# Fitting a minibinder to the chaperone Skp

A binder for a polar, helical surface must compete with water. It has to find nonpolar patches to cover while giving suitable partners to the charged and polar groups around them. This site on the outer membrane chaperone Skp (OmpH) from Caulobacter poses that problem, mixing aliphatic and aromatic side chains with glutamines and charges of both signs.

Target sequence: MSKFLSAAAYSVVALAIATSASAQTAPAAAPAAPAVTHGPALPGVCIFSDKRAVGQSLVGKAVDARLKTIAQQVQAELNGERTALETEAKALEAKRATLAQDAQEQQGAALQVKANAWQRKAQLRQKEYEATEQKALSRVYQELDTPIRQVYQTQKCSLLLDRDSVMLANPAMDITDGVVAALDARIKTLTFDRERLDQQVPGAQALQPTNK

Starting minibinder, 94 residues: MSNRRISEEEIDAFASAMADAAVEAAKNGEIDKLQEAFKKLYEELYPDIPLEYISAISEAFRKNLQKKASGIPAPEVFFLRLMFDIFLSDLADN

All structures and outcomes here come from comparing computed models, and none is measured. At the start, the binder engages Skp mainly through its fourth helix. Each mutant is built on, and compared with, the template, meaning the best design so far.

## 1. p.Arg81Pro

Given p.Arg81Pro, predicted binding to the target drops sharply. In the template, Arg81 on helix 4 forms a salt bridge with target Glu130, whereas the mutant cannot be placed reliably on Skp. Proline removes the charge and lacks the backbone amide hydrogen that a helix uses, so either loss could be responsible. The template is kept.

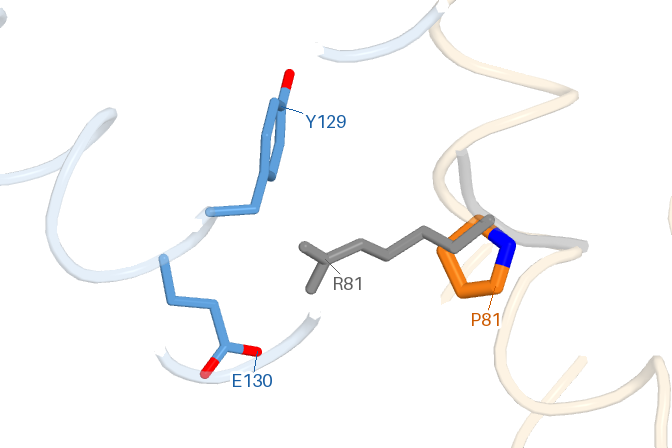
The p.Arg81Pro edit laid onto the template's pose, with the old side chain gray, the new one orange, and target Tyr129 and Glu130 blue. Throughout, dashed lines are the polar contacts of just the one model drawn; the text goes by what most predictions agree on, which may be fewer bonds.

## 2. p.Phe79Arg

Put simply, p.Phe79Arg is expected to make the binder stick far less tightly. Binder Phe79, also on helix 4, rests against target Gln75, Leu78 and Asn79. With arginine there, no dependable arrangement emerges. A long, charged side chain probably makes a poor cover for the target's leucine, and the edit is dropped.

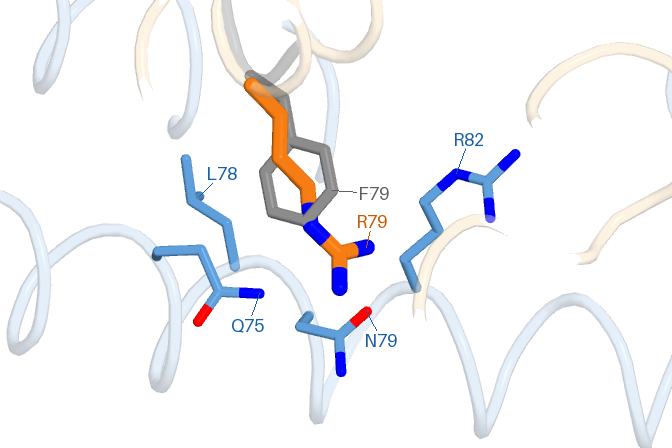
The p.Phe79Arg edit laid onto the template's pose, beside target Gln75, Leu78, Asn79 and Arg82.

## 3. p.Phe78His, p.Phe79Arg and p.Asp93Ser

When p.Phe78His, p.Phe79Arg and p.Asp93Ser are introduced together, the modelled complex is far weaker. All three lie on helix 4. Binder Phe78 ordinarily meets target Val74, Arg125, Gln126 and Tyr129, while binder Asp93 pairs with target Lys68 close to the like charge of target Asp64. The mutant's placement is uncertain. Since p.Phe79Arg is very damaging alone, this result says little about the other two edits. None is kept.

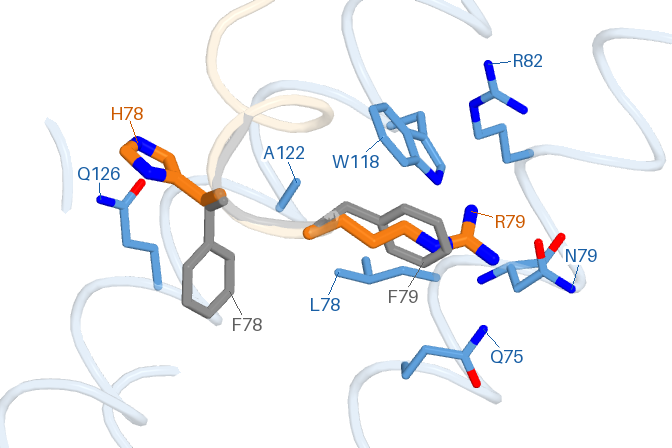
The p.Phe78His and p.Phe79Arg edits laid onto the template's pose, near target Gln75, Leu78, Trp118 and Gln126.

## 4. p.Asp90Ser

The edit under evaluation is p.Asp90Ser, and the result is predicted to be a looser binder than the template. Asp90, near the end of binder helix 4, forms a salt bridge with target Lys68. Serine is shorter and neutral, so it presumably forfeits that attraction, although the mutant's model is too uncertain to show its contacts. Aspartate stays.

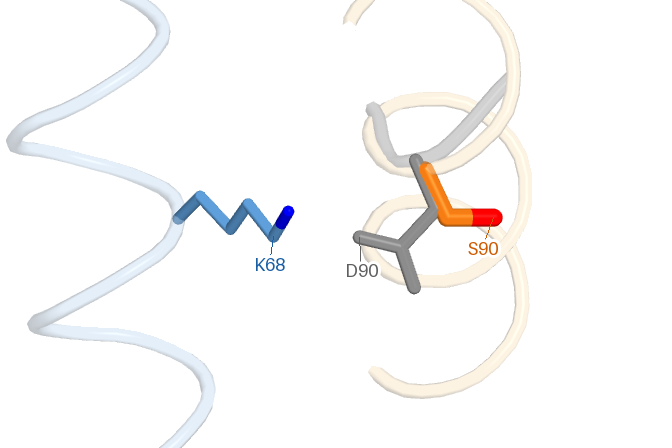
The p.Asp90Ser edit laid onto the template's pose, next to target Lys68.

## 5. p.Pro75Leu

Under p.Pro75Leu, the computed affinity hardly moves. Pro75, early in binder helix 4, touches target Gln119, Ala122 and Gln123; leucine touches target Trp118 and Ala122. As the binder shifts, its Tyr53 reaches target Arg52 and its Phe79 leaves target Asn79. The gains and losses appear to cancel, and the template retains proline.

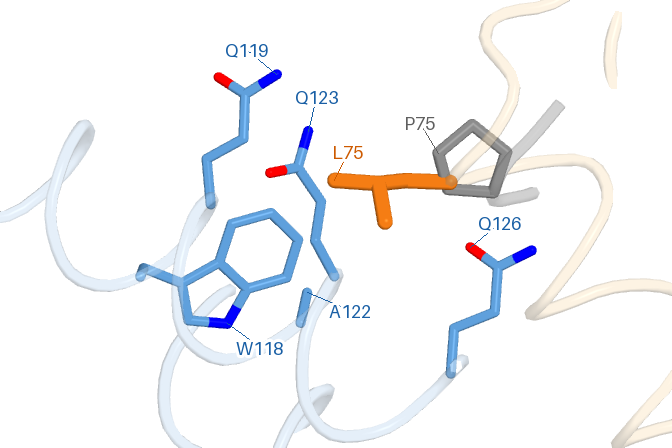
The p.Pro75Leu edit with target Trp118, Gln119, Ala122 and Gln123.

## 6. p.Phe78Ile

If p.Phe78Ile is introduced, binding is expected to weaken greatly. The original ring lies among target Val74, Arg125, Gln126 and Tyr129, and the mutant has no well-defined position on Skp. Isoleucine is nonpolar, but it is shorter and branches near the backbone. Hydrophobicity alone therefore seems insufficient here, and the edit is discarded.

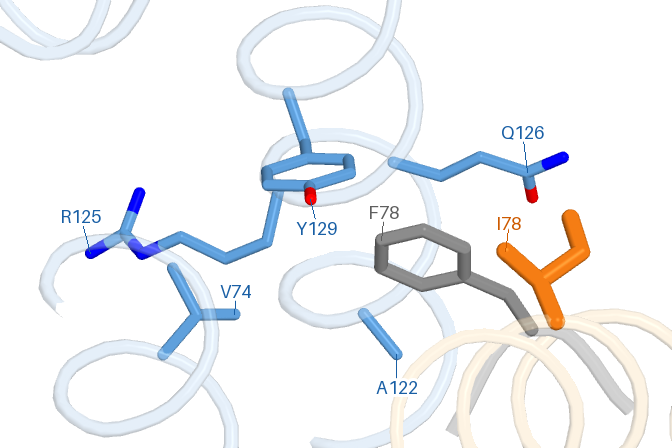
The p.Phe78Ile edit laid onto the template's pose, among target Val74, Arg125, Gln126 and Tyr129.

## 7. p.Phe78His

Given p.Phe78His alone, predicted binding falls steeply. Again, no trustworthy complex is available to inspect. Histidine preserves a flat ring, but a smaller and more polar one, which probably suits target Val74 and Tyr129 less well. Two of the edits in mutant 3 are thus each harmful alone. The starting design remains the template.

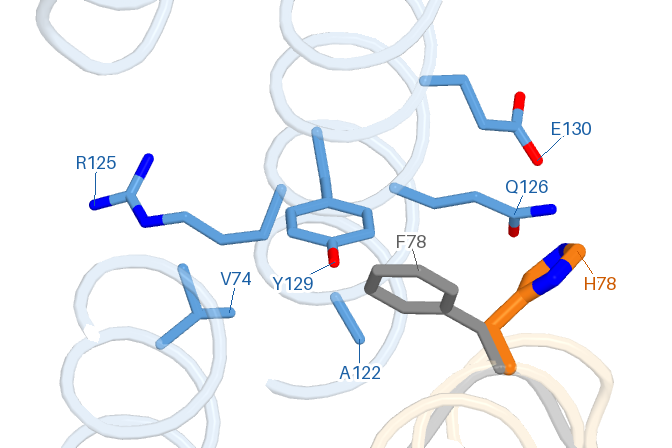
The p.Phe78His edit laid onto the template's pose, among target Val74, Arg125, Gln126 and Tyr129.

## 8. p.Ile6Pro

Put simply, p.Ile6Pro is predicted to make the binder stick far more tightly. Position 6 lies in the binder's N-terminal loop, where neither residue holds a steady contact with Skp. The binder nevertheless repositions, bringing its Leu45 against target Ile17 and its Tyr53 against target Arg52. Proline restricts backbone rotation and may favor a useful loop shape, but direct contacts at this position do not explain the gain. This mutant becomes the template.

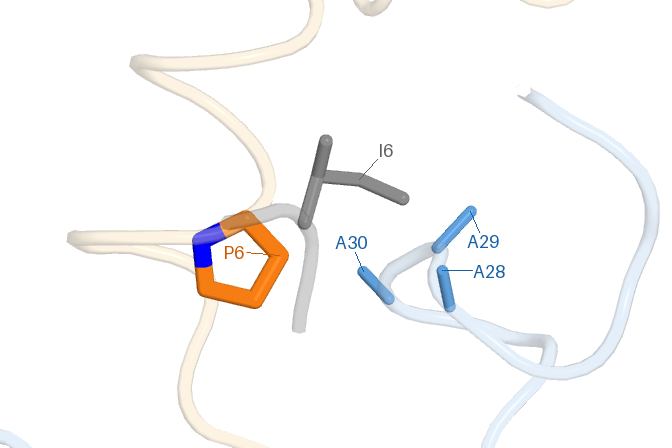
The p.Ile6Pro edit with target Ala28, Ala29 and Ala30.

## 9. p.Phe78Leu

When p.Phe78Leu is introduced, the modelled complex is much weaker. In the new template, Phe78 contacts target Leu78 as well as its four earlier partners; the mutant cannot be positioned with confidence. Leucine avoids isoleucine's branching near the backbone and still fares badly. Together, the three replacements suggest that this spot needs a side chain that is at once large, flat and nonpolar. Phenylalanine stays.

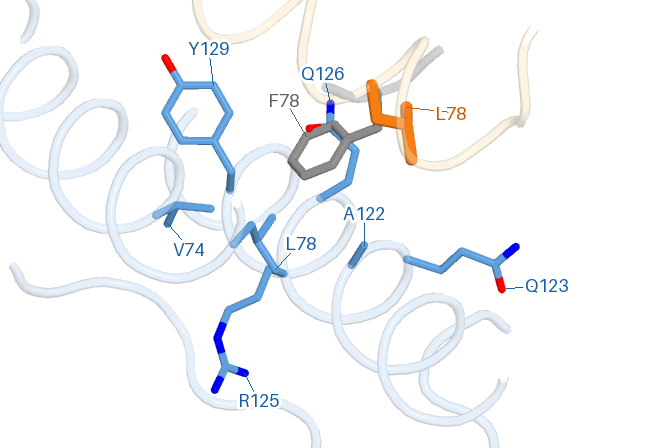
The p.Phe78Leu edit among target Val74, Leu78, Arg125, Gln126 and Tyr129.

## 10. p.Glu30Trp

Here the edit is p.Glu30Trp, and the computed result is a far looser binder than the template. Glu30, on binder helix 2, has no steady partner on Skp, and tryptophan only grazes target Ala8. The binder moves, separating its Tyr53 from target Arg52 and breaking a hydrogen bond between its Asp85 and target Tyr129. The bulky ring seems to gain little while disturbing contacts elsewhere, and it is not kept.

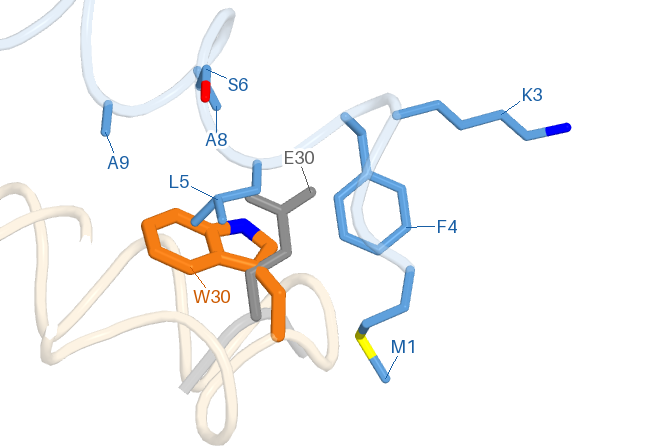
The p.Glu30Trp edit with target Phe4, Leu5, Ala8 and Ala9.

## 11. p.Glu30Leu

If p.Glu30Leu is introduced, binding is predicted to weaken greatly. Like glutamate, leucine makes no lasting contact with Skp. The complex rearranges, and binder Leu45 loses target Ile17 while binder Asp85 again loses target Tyr129. Binder Asp93 moves away from the like charge of target Asp64, apparently without compensating. Both nonpolar replacements thus seem to act indirectly, by a route the contacts do not reveal. The template keeps Glu30.

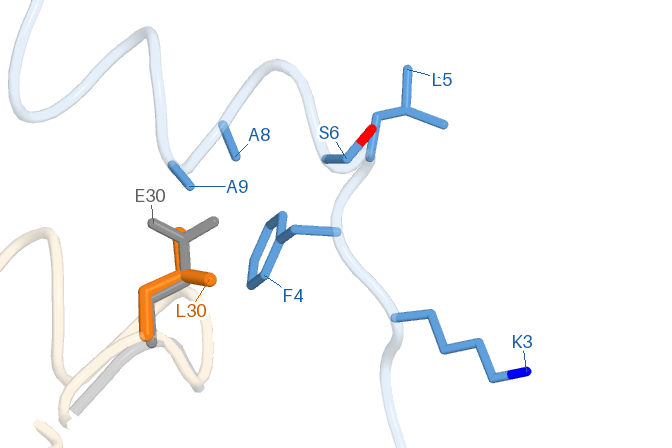
The p.Glu30Leu edit with target Lys3, Phe4, Leu5 and Ala8.

## 12. p.Glu52Ser

Under p.Glu52Ser, the predicted affinity moves upward. This binder loop position rests against target Gln56 both before and after the edit. The binder adjusts so that its Asn3 forms a hydrogen bond with the same glutamine, while its Leu45 leaves target Ile17, a contact that therefore appears dispensable. A small, neutral side chain may let the loops settle more comfortably against Skp. Ser52 joins Pro6 in the template.

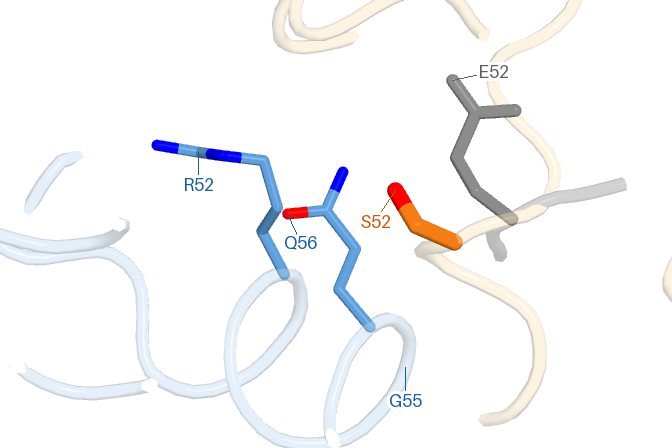
The p.Glu52Ser edit beside target Arg52, Gly55 and Gln56.

## 13. p.Arg5Asp

Given p.Arg5Asp, modelled binding to the target rises. Arg5, in the binder's N-terminal loop, forms a salt bridge with target Asp164 but lies against the positive charge of target Arg163. In the shifted complex, aspartate nestles against target Arg52 and Arg163 and forms salt bridges with both. These attractions plausibly outweigh the lost bridge and a new repulsion from target Asp174, which illustrates why a charge must be judged against all its neighbors. Asp5 is carried forward.

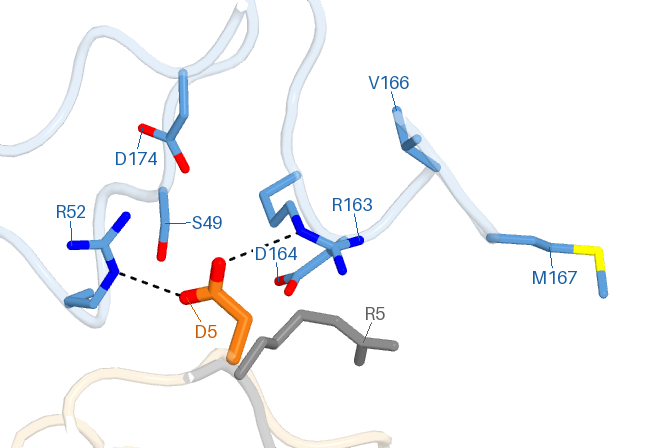
The p.Arg5Asp edit among target Arg52, Arg163, Asp164 and Asp174.

## 14. p.Glu44Trp, p.Ala56Val and p.Ser89Tyr

Put simply, p.Glu44Trp, p.Ala56Val and p.Ser89Tyr together are expected to make the binder stick less tightly. On helix 2, Trp44 brushes target Ala26 and Pro27, where glutamate had no steady contact. On helix 3, Val56 meets target Lys51 just as alanine does. On helix 4, Tyr89 lies against target Asp64, Leu67 and Lys68 but gives up serine's hydrogen bond to that aspartate.

Binder Phe79 and Ile86 also gain contact with target Gln75 as the complex shifts, so added packing is no guarantee of improvement. The lost hydrogen bond may matter, but the three effects cannot be separated. The template is unchanged.

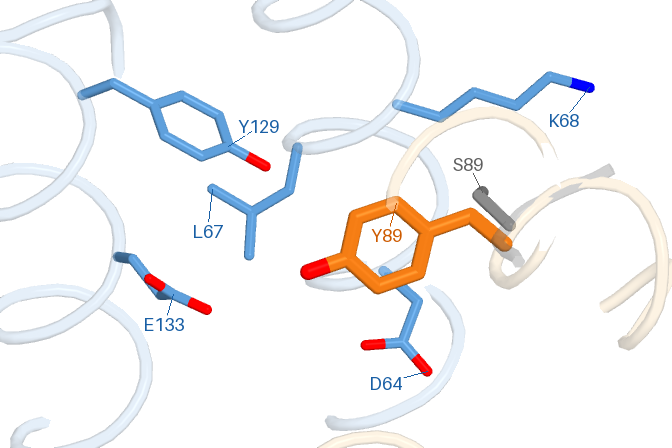
The p.Ser89Tyr edit with target Asp64, Leu67 and Lys68.

## 15. p.Asp90Asn

When p.Asp90Asn is introduced, the predicted complex is weaker. Asparagine is close to aspartate in size but neutral, and the salt bridge to target Lys68 gives way to a hydrogen bond. An accompanying shift puts binder Glu8 near the like charge of target Asp164. Since serine also loses ground at position 90, the negative charge itself probably matters. Aspartate is retained.

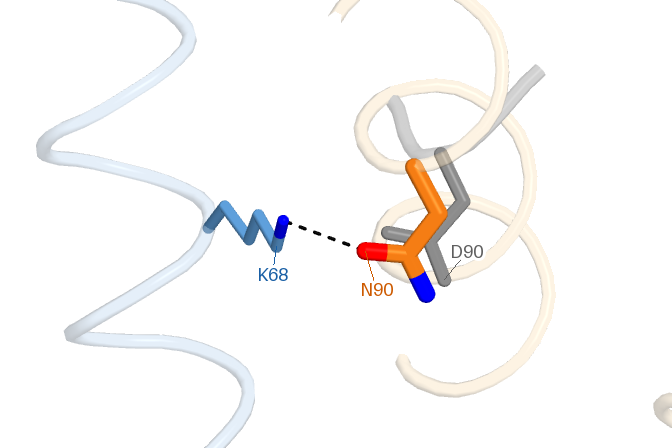
The p.Asp90Asn edit next to target Lys68.

## 16. p.Lys33Arg

The edit evaluated here is p.Lys33Arg, and the mutant is computed to bind about as tightly as the template. Neither side chain at this position on binder helix 2 steadily engages Skp, although the binder's placement changes. A neutral outcome is reasonable for an exchange that preserves charge and involves no lasting contact. Lysine stays.

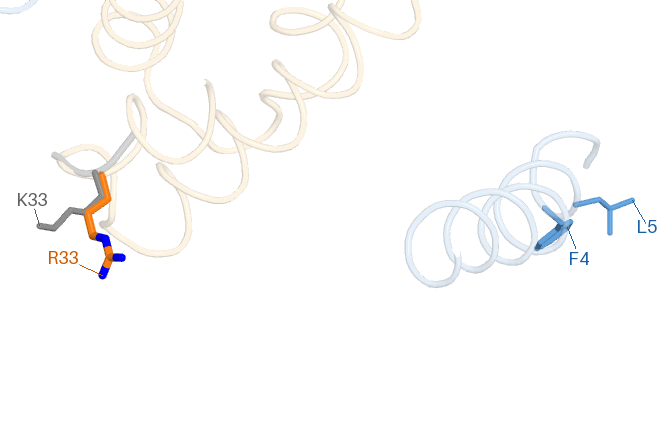
The p.Lys33Arg edit with target Phe4 and Leu5.

## 17. p.Leu41Val, p.Ser55Phe and p.Phe79Asn

Under p.Leu41Val, p.Ser55Phe and p.Phe79Asn, the predicted affinity moves upward. Position 41, on binder helix 2, has no steady contact in either form. On helix 3, Ser55 only skims target Leu137, whereas Phe55 spreads across target Val54, Gly55, Gly60, Val63, Asp64 and Leu137. Glycines leave room on a helix surface, and the flanking aliphatic residues offer a ring nonpolar surroundings.

On helix 4, binder Asn79 trades phenylalanine's packing against target Leu78, Asn79, Arg82 and Trp118 for a hydrogen bond to target Gln75. Elsewhere in the shifted complex, binder Arg81 settles against target Tyr129, and binder Asp93 loses its salt bridge to target Lys68. The new ring is a plausible source of the gain, but no mutant isolates it. All three edits are kept.

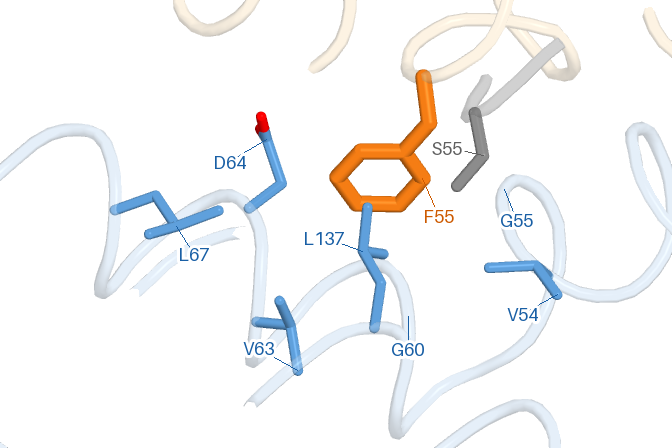
The p.Ser55Phe edit among target Val54, Gly55, Gly60, Val63, Asp64 and Leu137.

## What the predictions favor

Mutant 17 is the best design of the series and is predicted to bind far better than the start. It carries p.Arg5Asp, p.Ile6Pro, p.Leu41Val, p.Glu52Ser, p.Ser55Phe and p.Phe79Asn.

Final sequence: MSNRDPSEEEIDAFASAMADAAVEAAKNGEIDKLQEAFKKVYEELYPDIPLSYIFAISEAFRKNLQKKASGIPAPEVFNLRLMFDIFLSDLADN

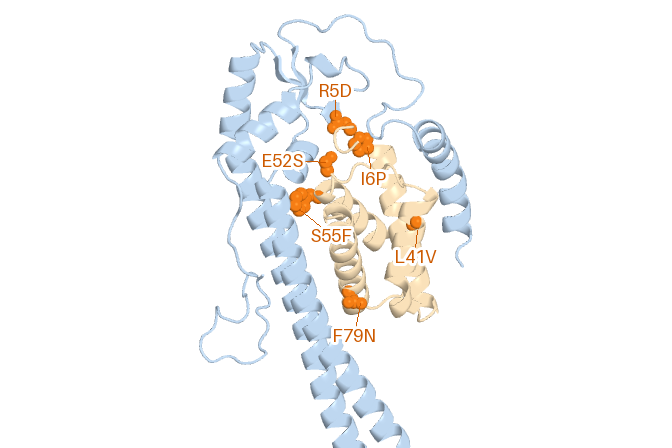
The whole final complex, with the target pale blue, the binder pale orange, and side chains that differ from the start as orange spheres.

The predictions favor a binder helix with a nonpolar center and polar partners around it. Binder Phe78 supplies a large aromatic face against target Val74 and Tyr129, and binder Leu82 and Ile86 extend the packing over target Ala71. Around them, the binder offers positive Arg81 to target Glu130 and Glu133, negative Asp90 to target Lys68, and hydrogen bonds from its Asp85 and Ser89 to target Tyr129 and Asp64, respectively.

Beyond that helix, the models prefer an acid at binder position 5 facing target Arg52 and Arg163, proline at binder position 6, and a small, neutral serine at binder position 52. An aromatic ring at binder position 55 and a neutral amide at 79 are supported only in combination with valine at 41.

The predictions argue against proline at binder position 81, arginine at 79, smaller or more polar residues at 78, and loss of the charge at 90. They also disfavor nonpolar replacements for binder Glu30, even though it makes no steady contact with Skp.